Scientist: The target is an HTH cro/C1-type domain-containing protein from Paenibacillus: MRVTRGRCLLQDWIDSKGWTQAEYAKRSGRPKRIISHFCNNERVMKPEDEYAASLIFDCRMEDLHEWIVVQDDKE

The starting nanobody, numbered sequentially, is: QVQLVETGGGLVQPGGSLRLSCAASGFTLRFYDMGWARQVPGKGLEWVSYIRPSGRARYQDSVKGRFTISRDNAKSTVYLQMNSLKPEDTAVYYCATVQKDDSGDPYFDSWGQGTQVTVSS

Folding the sequences together gives this model.
């Protein structure tokens, strides 16, 4: 089985609250520039960033990205 | 264009069951808190239940144990299973997106047209 991280969904979560990236930056304690980079896939969120987002949005850490799962043939 | 369409209402005897459905379009359901509210004749609008993206649900005390909210993000649909219905459950039921105000209290943001539930002998 192979797993690849897809698109970052942070902007979708921010939009679902009616927030700006600046509002999320304030709530997460991260600079707005870093939040913008996450949302534009210019920077990969660290586990700490994913966990903070999961607490803020009340979702799972894995809900911050799309995931591509490819099953290999059985042996 | 956000659109919420409620179905599944009707006339039922006390003790009966109904399942309400809310079809959502114009937005991606998986990211939103969703809920049900009802307009009880003579009593105004009251919240019934809401469900977080994680699936964690909350219920008004008067329906706890009898009603179950659920979501199917793949079908863009929210459900309310209503069991052991009572005459006081008679109302127009609305599906809505849920937001929180500055005090952290939930409020309903975008609304459907509603579906009538009548519980009567």
């Amino acid at each position: 089985m192979r797993v690849t991280r897809g698109r970052c969904l942070l902007q979708d979560w921010i939009d679902s609250k009616g927030w700006t990236q600046a509002e999320y930056a304030k709530r997460s304690g991260r600079p707005k520039r870093i939040i913008s980079h996450f949302c534009n896939n210019e920077r990969v969120m660290k586990p700490e960033d994913e966990y903070a987002a999961s607490l803020i949005f009340d979702c799972r850490m894995e809900d911050l990205h799309e995931w591509i799962v490819v099953q290999d043939d059985k042996e | 264009q956000v659109q919420l369409v409620e179905t599944g209402g009707g006339l039922v005897q006390p003790g009966g069951s109904l399942r309400l459905s809310c079809a959502a379009s114009g937005f991606t359901l998986r990211f939103y808190d969703m809920g049900w509210a009802r307009q009880v004749p003579g009593k105004g609008l009251e919240w019934v239940s809401y469900i977080r993206p994680s699936g964690r649900a909350r219920y008004q005390d008067s329906v706890k144990g009898r009603f179950t909210i659920s979501r199917d993000n793949a079908k863009s649909t929210v459900y309310l299973q209503m069991n052991s219905l009572k005459p006081e459950d008679t109302a127009v039921y609305y599906c809505a997106t849920v937001q929180k105000d500055d005090s952290g209290d939930p409020y309903f943001d975008s609304w459907g047209q509603g579906t009538q539930v009548t519980v009567s002998s």

Colleague: All structures and binding outcomes here are computed, not measured.

Scientist: The first mutant combines F31Y and S54Q. In CDR1, Phe31 packs against the target's Leu9, Asp12 and Trp13, and its backbone hydrogen-bonds to Ser16. In CDR2, Ser54 grazes the target's Asp58 and Cys59. Does this mutant retain less affinity?

Colleague: Yes, far less is predicted. No reliable binding arrangement emerges, and either mutation could be responsible.

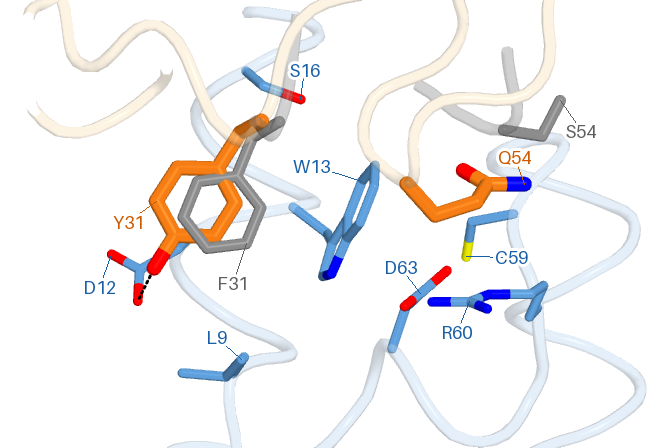
F31Y and S54Q near the target's Leu9, Asp12, Trp13 and Cys59, with old side chains gray, new ones orange and target residues blue. Only one of the repeated predictions is pictured each time, with dashes for its possible hydrogen bonds; a bond that most other predictions lack is treated as absent in the text.

Scientist: Consider F31L alone, replacing that same ring. Does it raise, lower or preserve binding?

Colleague: It lowers predicted binding sharply, leaving the placement uncertain. Leucine is hydrophobic too, but probably cannot cover the target's Leu9 and Trp13 as a flat ring does.

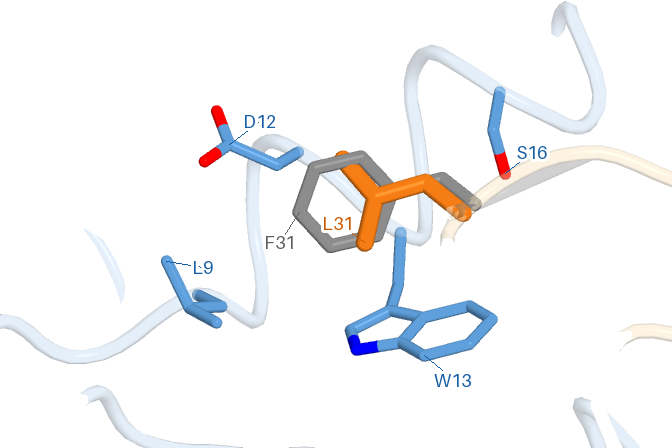
F31L beside the target's Leu9, Asp12, Trp13 and Ser16.

Scientist: Neighboring Tyr32 rests against the target's Ser16. What does Y32H do to the strength of the complex?

Colleague: It weakens it in the prediction, and the nanobody finds no convincing position. The smaller, more polar ring may pack less well.

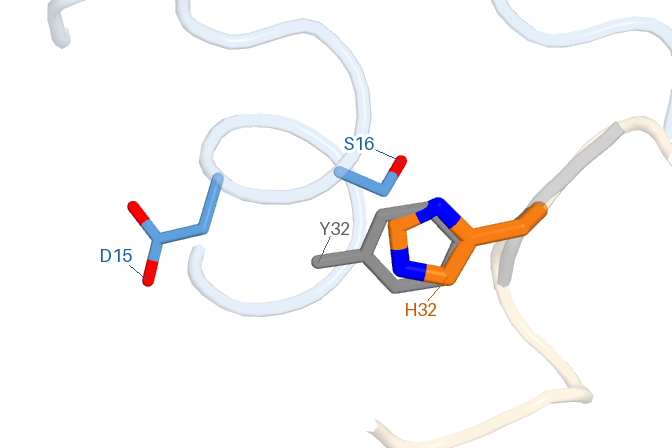
Y32H near the target's Asp15 and Ser16.

Scientist: Pro53 in CDR2 lies against the target's Trp13. Would P53I make a stronger or weaker candidate?

Colleague: Much weaker, the modelling suggests, with no dependable fit. Isoleucine adds branched bulk and removes proline's backbone constraint, and either could disturb the loop.

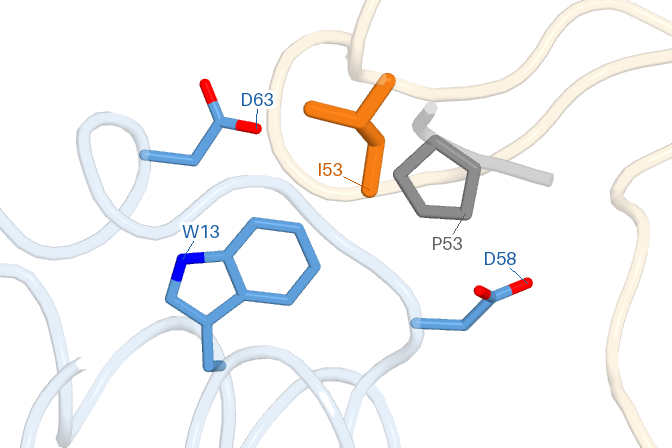
P53I near the target's Trp13, Asp58 and Asp63.

Scientist: Arg56 in CDR2 forms a salt bridge with the target's Asp58. True or false: R56S makes a weaker binder.

Colleague: False; predicted binding barely shifts. Serine makes no lasting contact, so that bridge seems dispensable. The starting design stays the template.

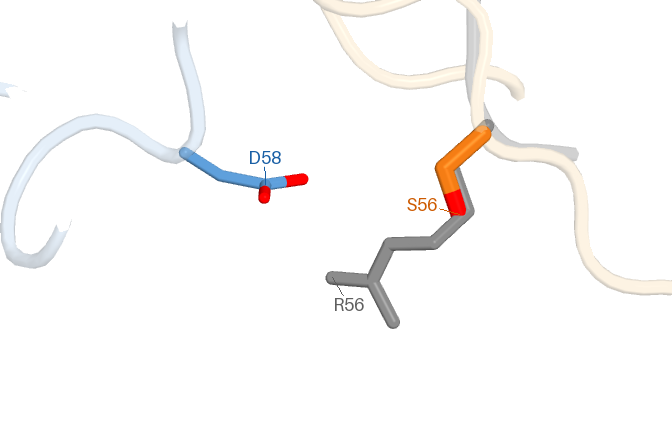
R56S near the target's Asp58.

Scientist: Asp33 in CDR1 pairs with the target's Lys17, as Arg56 does with Asp58. Would D33S with R56K disrupt binding?

Colleague: No, the pair enhances predicted binding and gives us a new template. Both bridges go, with Lys56 only brushing Asp58. However, the binder's Ser54 gains a backbone-to-backbone hydrogen bond with the target's Asp58 and packs against Cys59. CDR2 may sit more snugly, though neither mutation can be credited alone.

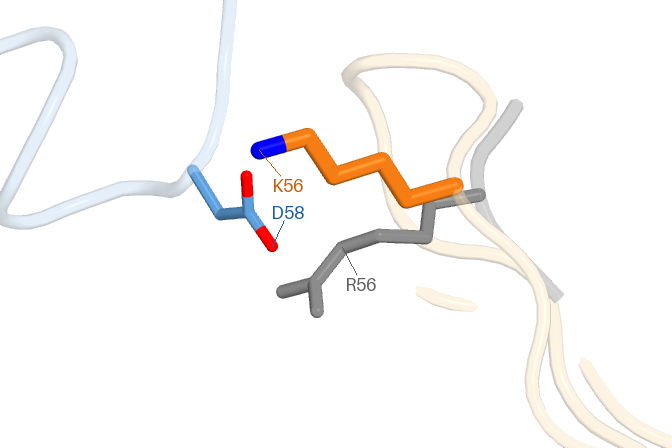
R56K near the target's Asp58.

Scientist: Arg30 in CDR1 makes a salt bridge with the target's Asp63. Does R30N retain less affinity than the template?

Colleague: Yes, its predicted affinity is lower. Asparagine just skims the target's Trp13. Being short and neutral, it presumably cannot replace the charge pair.

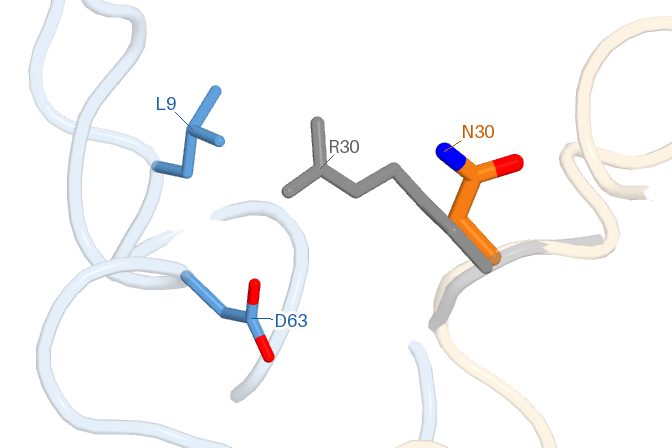
R30N near the target's Leu9 and Asp63.

Scientist: Consider P106I in CDR3, where the proline has no consistent target contact. Does binding rise, fall or hold?

Colleague: It is predicted to rise, so the mutation joins the template. Isoleucine makes no steady contact either, which leaves the gain unexplained, though replacing proline might let CDR3 change shape.

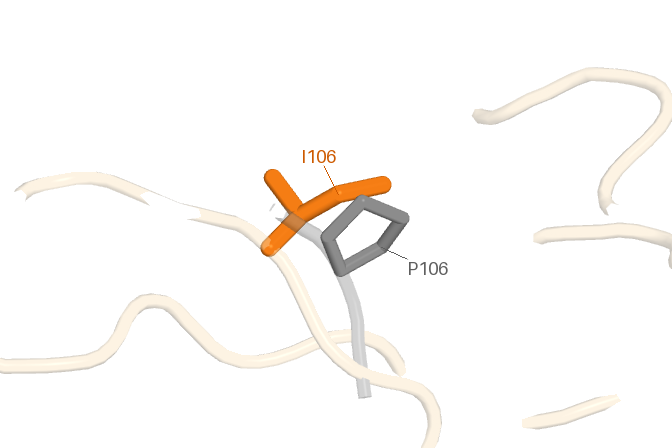
P106I, with no target residue close enough to draw.

Scientist: Ser54 now bonds to the backbone of the target's Asp58 and packs against Cys59. What does S54G do to the complex?

Colleague: It weakens the modelled complex. The backbone bond survives, but the Cys59 contact goes, and the binder's Pro53 loses its packing against Asp58 and Cys59. Serine's side chain may help seat the loop in this template.

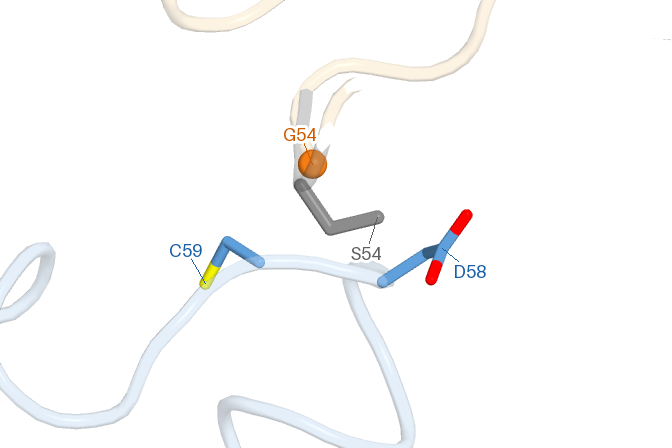
S54G beside the target's Asp58 and Cys59.

Scientist: Arg52 in CDR2 leans against the target's Asp58. Would R52D be a stronger or weaker candidate?

Colleague: Stronger, according to the prediction, and it becomes the template. Asp52 still packs against Asp58, bringing two negative charges close together. That normally costs energy, so these contacts don't account for the improvement.

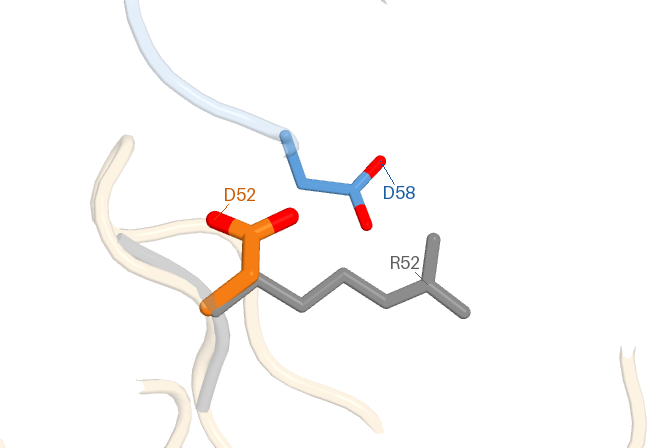
R52D beside the target's Asp58.

Scientist: Take S54G with K56R. Ser54 still engages the target's Asp58 and Cys59, while Lys56 has no stable contact. True or false: this mutant binds more weakly.

Colleague: False; computed binding hardly moves, and the template stays. Gly54 keeps the backbone bond but loses Cys59, and Arg56 grazes Asp58. Glycine's earlier cost evidently depends on context, perhaps on the binder's Asp52 or Arg56.

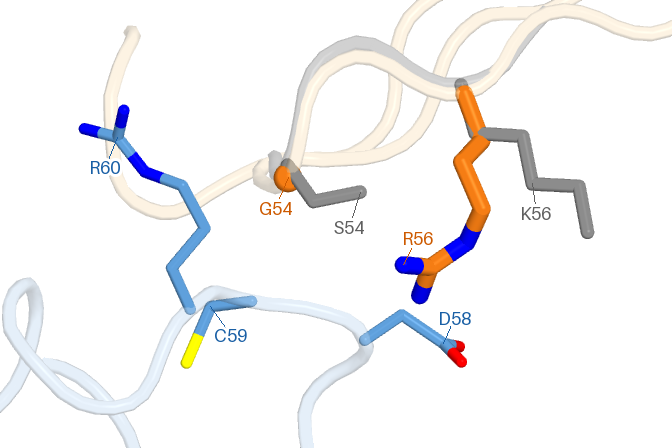
S54G and K56R near the target's Asp58, Cys59 and Arg60.

Scientist: Would K56R alone, replacing that unengaged lysine, disrupt binding?

Colleague: No, predicted binding looks undisturbed, so lysine stays. Arginine finds no regular partner either, suggesting this position contributes little directly.

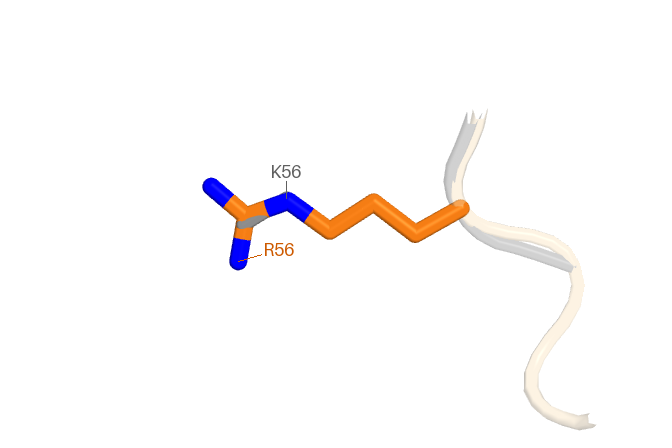
K56R, with no target residue near enough to show.

Scientist: In the template, Lys100 of CDR3 forms a salt bridge with the target's Asp58. Does K100G retain less affinity?

Colleague: Yes, much less is expected. Glycine makes no lasting contact, and the binder's Pro53 comes away from the target's Cys59. Lysine's charge probably anchors CDR3 and may offset the repulsion between Asp52 and Asp58. Glycine could also loosen the loop.

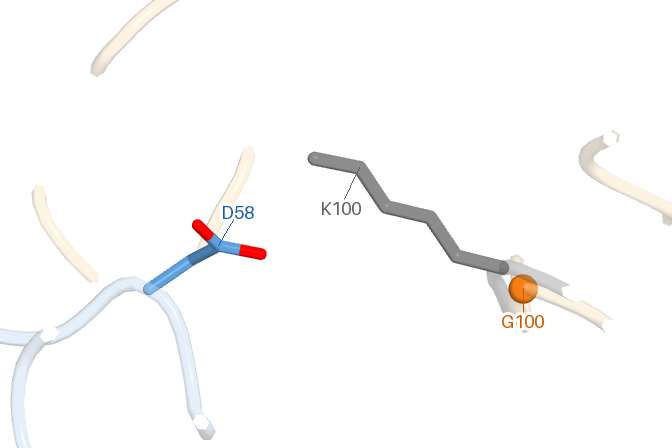
K100G near the target's Asp58.

Scientist: Consider A57T in CDR2, where the alanine has no steady target contact. Does it raise, lower or preserve binding?

Colleague: It preserves predicted binding and isn't carried forward. Threonine also stays clear of the target, which probably explains the tolerance.

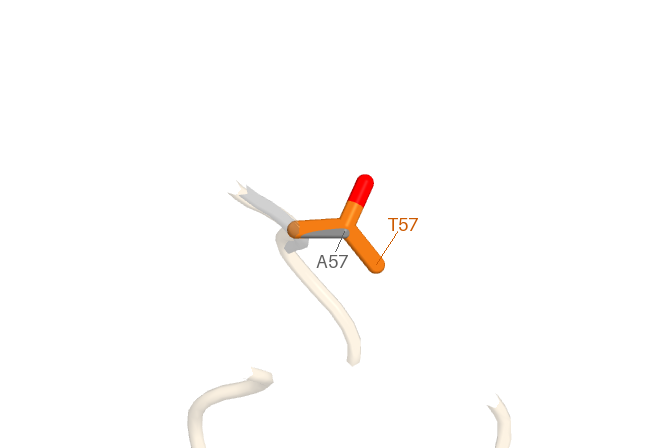
A57T, with no target residue close enough to draw.

Scientist: Tyr32 still rests against the target's Ser16. What does Y32T do to the strength of the complex?

Colleague: It greatly weakens the predicted complex. Threonine loses that contact, the binder's Gln99 loses its hydrogen bond to the Ser16 backbone, and Pro53 slips off the target's Cys59. The large ring seems to support contacts beyond its own.

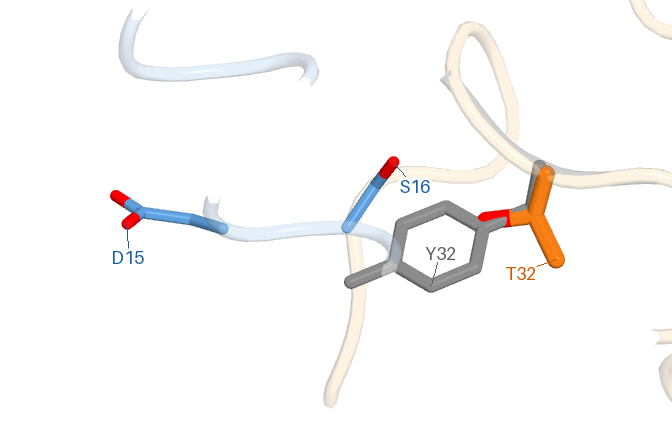
Y32T near the target's Asp15 and Ser16.

Scientist: Now take F31Y with D52N. Phe31 covers the target's Leu9, Asp12 and Trp13, and Asp52 sits against Asp58. Is this a stronger or weaker candidate?

Colleague: Far weaker, the prediction says. Tyr31 gains a hydrogen bond to Asp12 and keeps its other contacts except Leu9, while Asn52 still packs against Asp58. A hydroxyl may suit that hydrophobic spot poorly, but this mutant cannot separate the two effects.

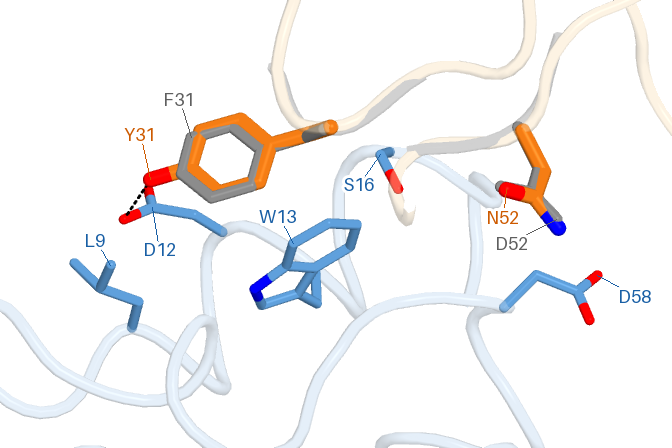
F31Y and D52N near the target's Leu9, Asp12, Trp13, Ser16 and Asp58.

Scientist: In this template, Pro53 touches the target's Trp13, Asp58 and Cys59. True or false: P53I weakens binding here.

Colleague: True, it is predicted to be far weaker, with no trustworthy placement. Two templates now point to a need for proline's compact, rigid shape.

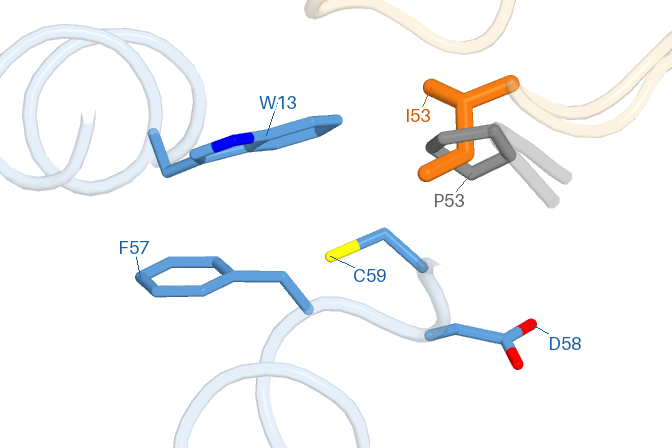
P53I near the target's Trp13, Phe57, Asp58 and Cys59.

Scientist: Would D52N alone, neutralizing the acid beside the target's Asp58, disrupt binding?

Colleague: Yes, predicted binding falls. Asparagine keeps the packing and removes the like charge, so the contacts don't explain it. Aspartate might help position the binder's Lys100, but that is speculation. The drop is smaller than with F31Y included, suggesting tyrosine carries its own cost.

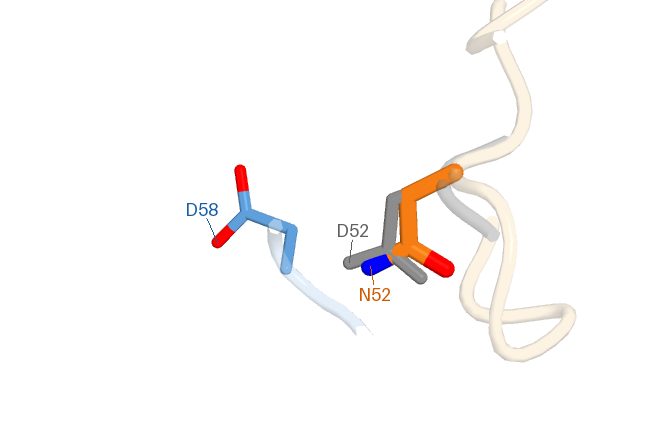
D52N beside the target's Asp58.

Scientist: Does Y32M, replacing the ring against the target's Ser16, retain less affinity than the template?

Colleague: Yes, far less in the prediction. Methionine scarcely reaches Ser16, and the binder's Pro53 loses the target's Cys59. A flexible chain apparently cannot replace tyrosine's broad ring.

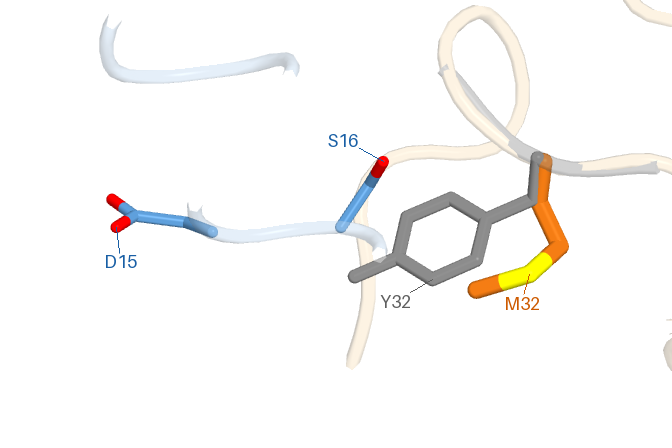
Y32M near the target's Asp15 and Ser16.

Scientist: Which design comes out best overall?

Colleague: The template carrying D33S, R52D, R56K and P106I. It is predicted to bind far better than the start, with a confidently modelled interface: QVQLVETGGGLVQPGGSLRLSCAASGFTLRFYSMGWARQVPGKGLEWVSYIDPSGKARYQDSVKGRFTISRDNAKSTVYLQMNSLKPEDTAVYYCATVQKDDSGDIYFDSWGQGTQVTVSS

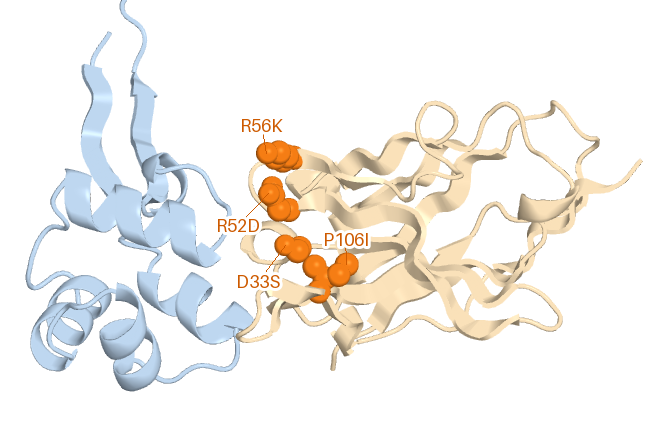
The final complex, with the target pale blue, the binder pale orange and side chains that differ from the start as orange spheres.

Scientist: What does this target want from a binder?

Colleague: The predictions favor aromatic CDR1 side chains against the target's helical surface: Phe31 over Leu9, Asp12 and Trp13, and Tyr32 against Ser16, whose backbone also bonds to the binder's Gln99.

At the target's Asp58 and Cys59 loop, they favor a compact Pro53, which also touches Trp13, a small residue at binder position 54, preferably serine, and a positive Lys100. Aspartate beats arginine and asparagine at binder position 52, for unclear reasons. The binder's Asp102 adds a salt bridge to the target's Arg27, though no mutant tests it.

Arg30 and Ile106 are also favored, despite lacking steady contacts in the final model, while binder positions 56 and 57 look tolerant. The predictions argue against replacing either CDR1 ring, putting isoleucine at 53 or stripping away Lys100's side chain. They also caution against judging by charge pairs alone, since one improvement gave up salt bridges and another brought like charges together.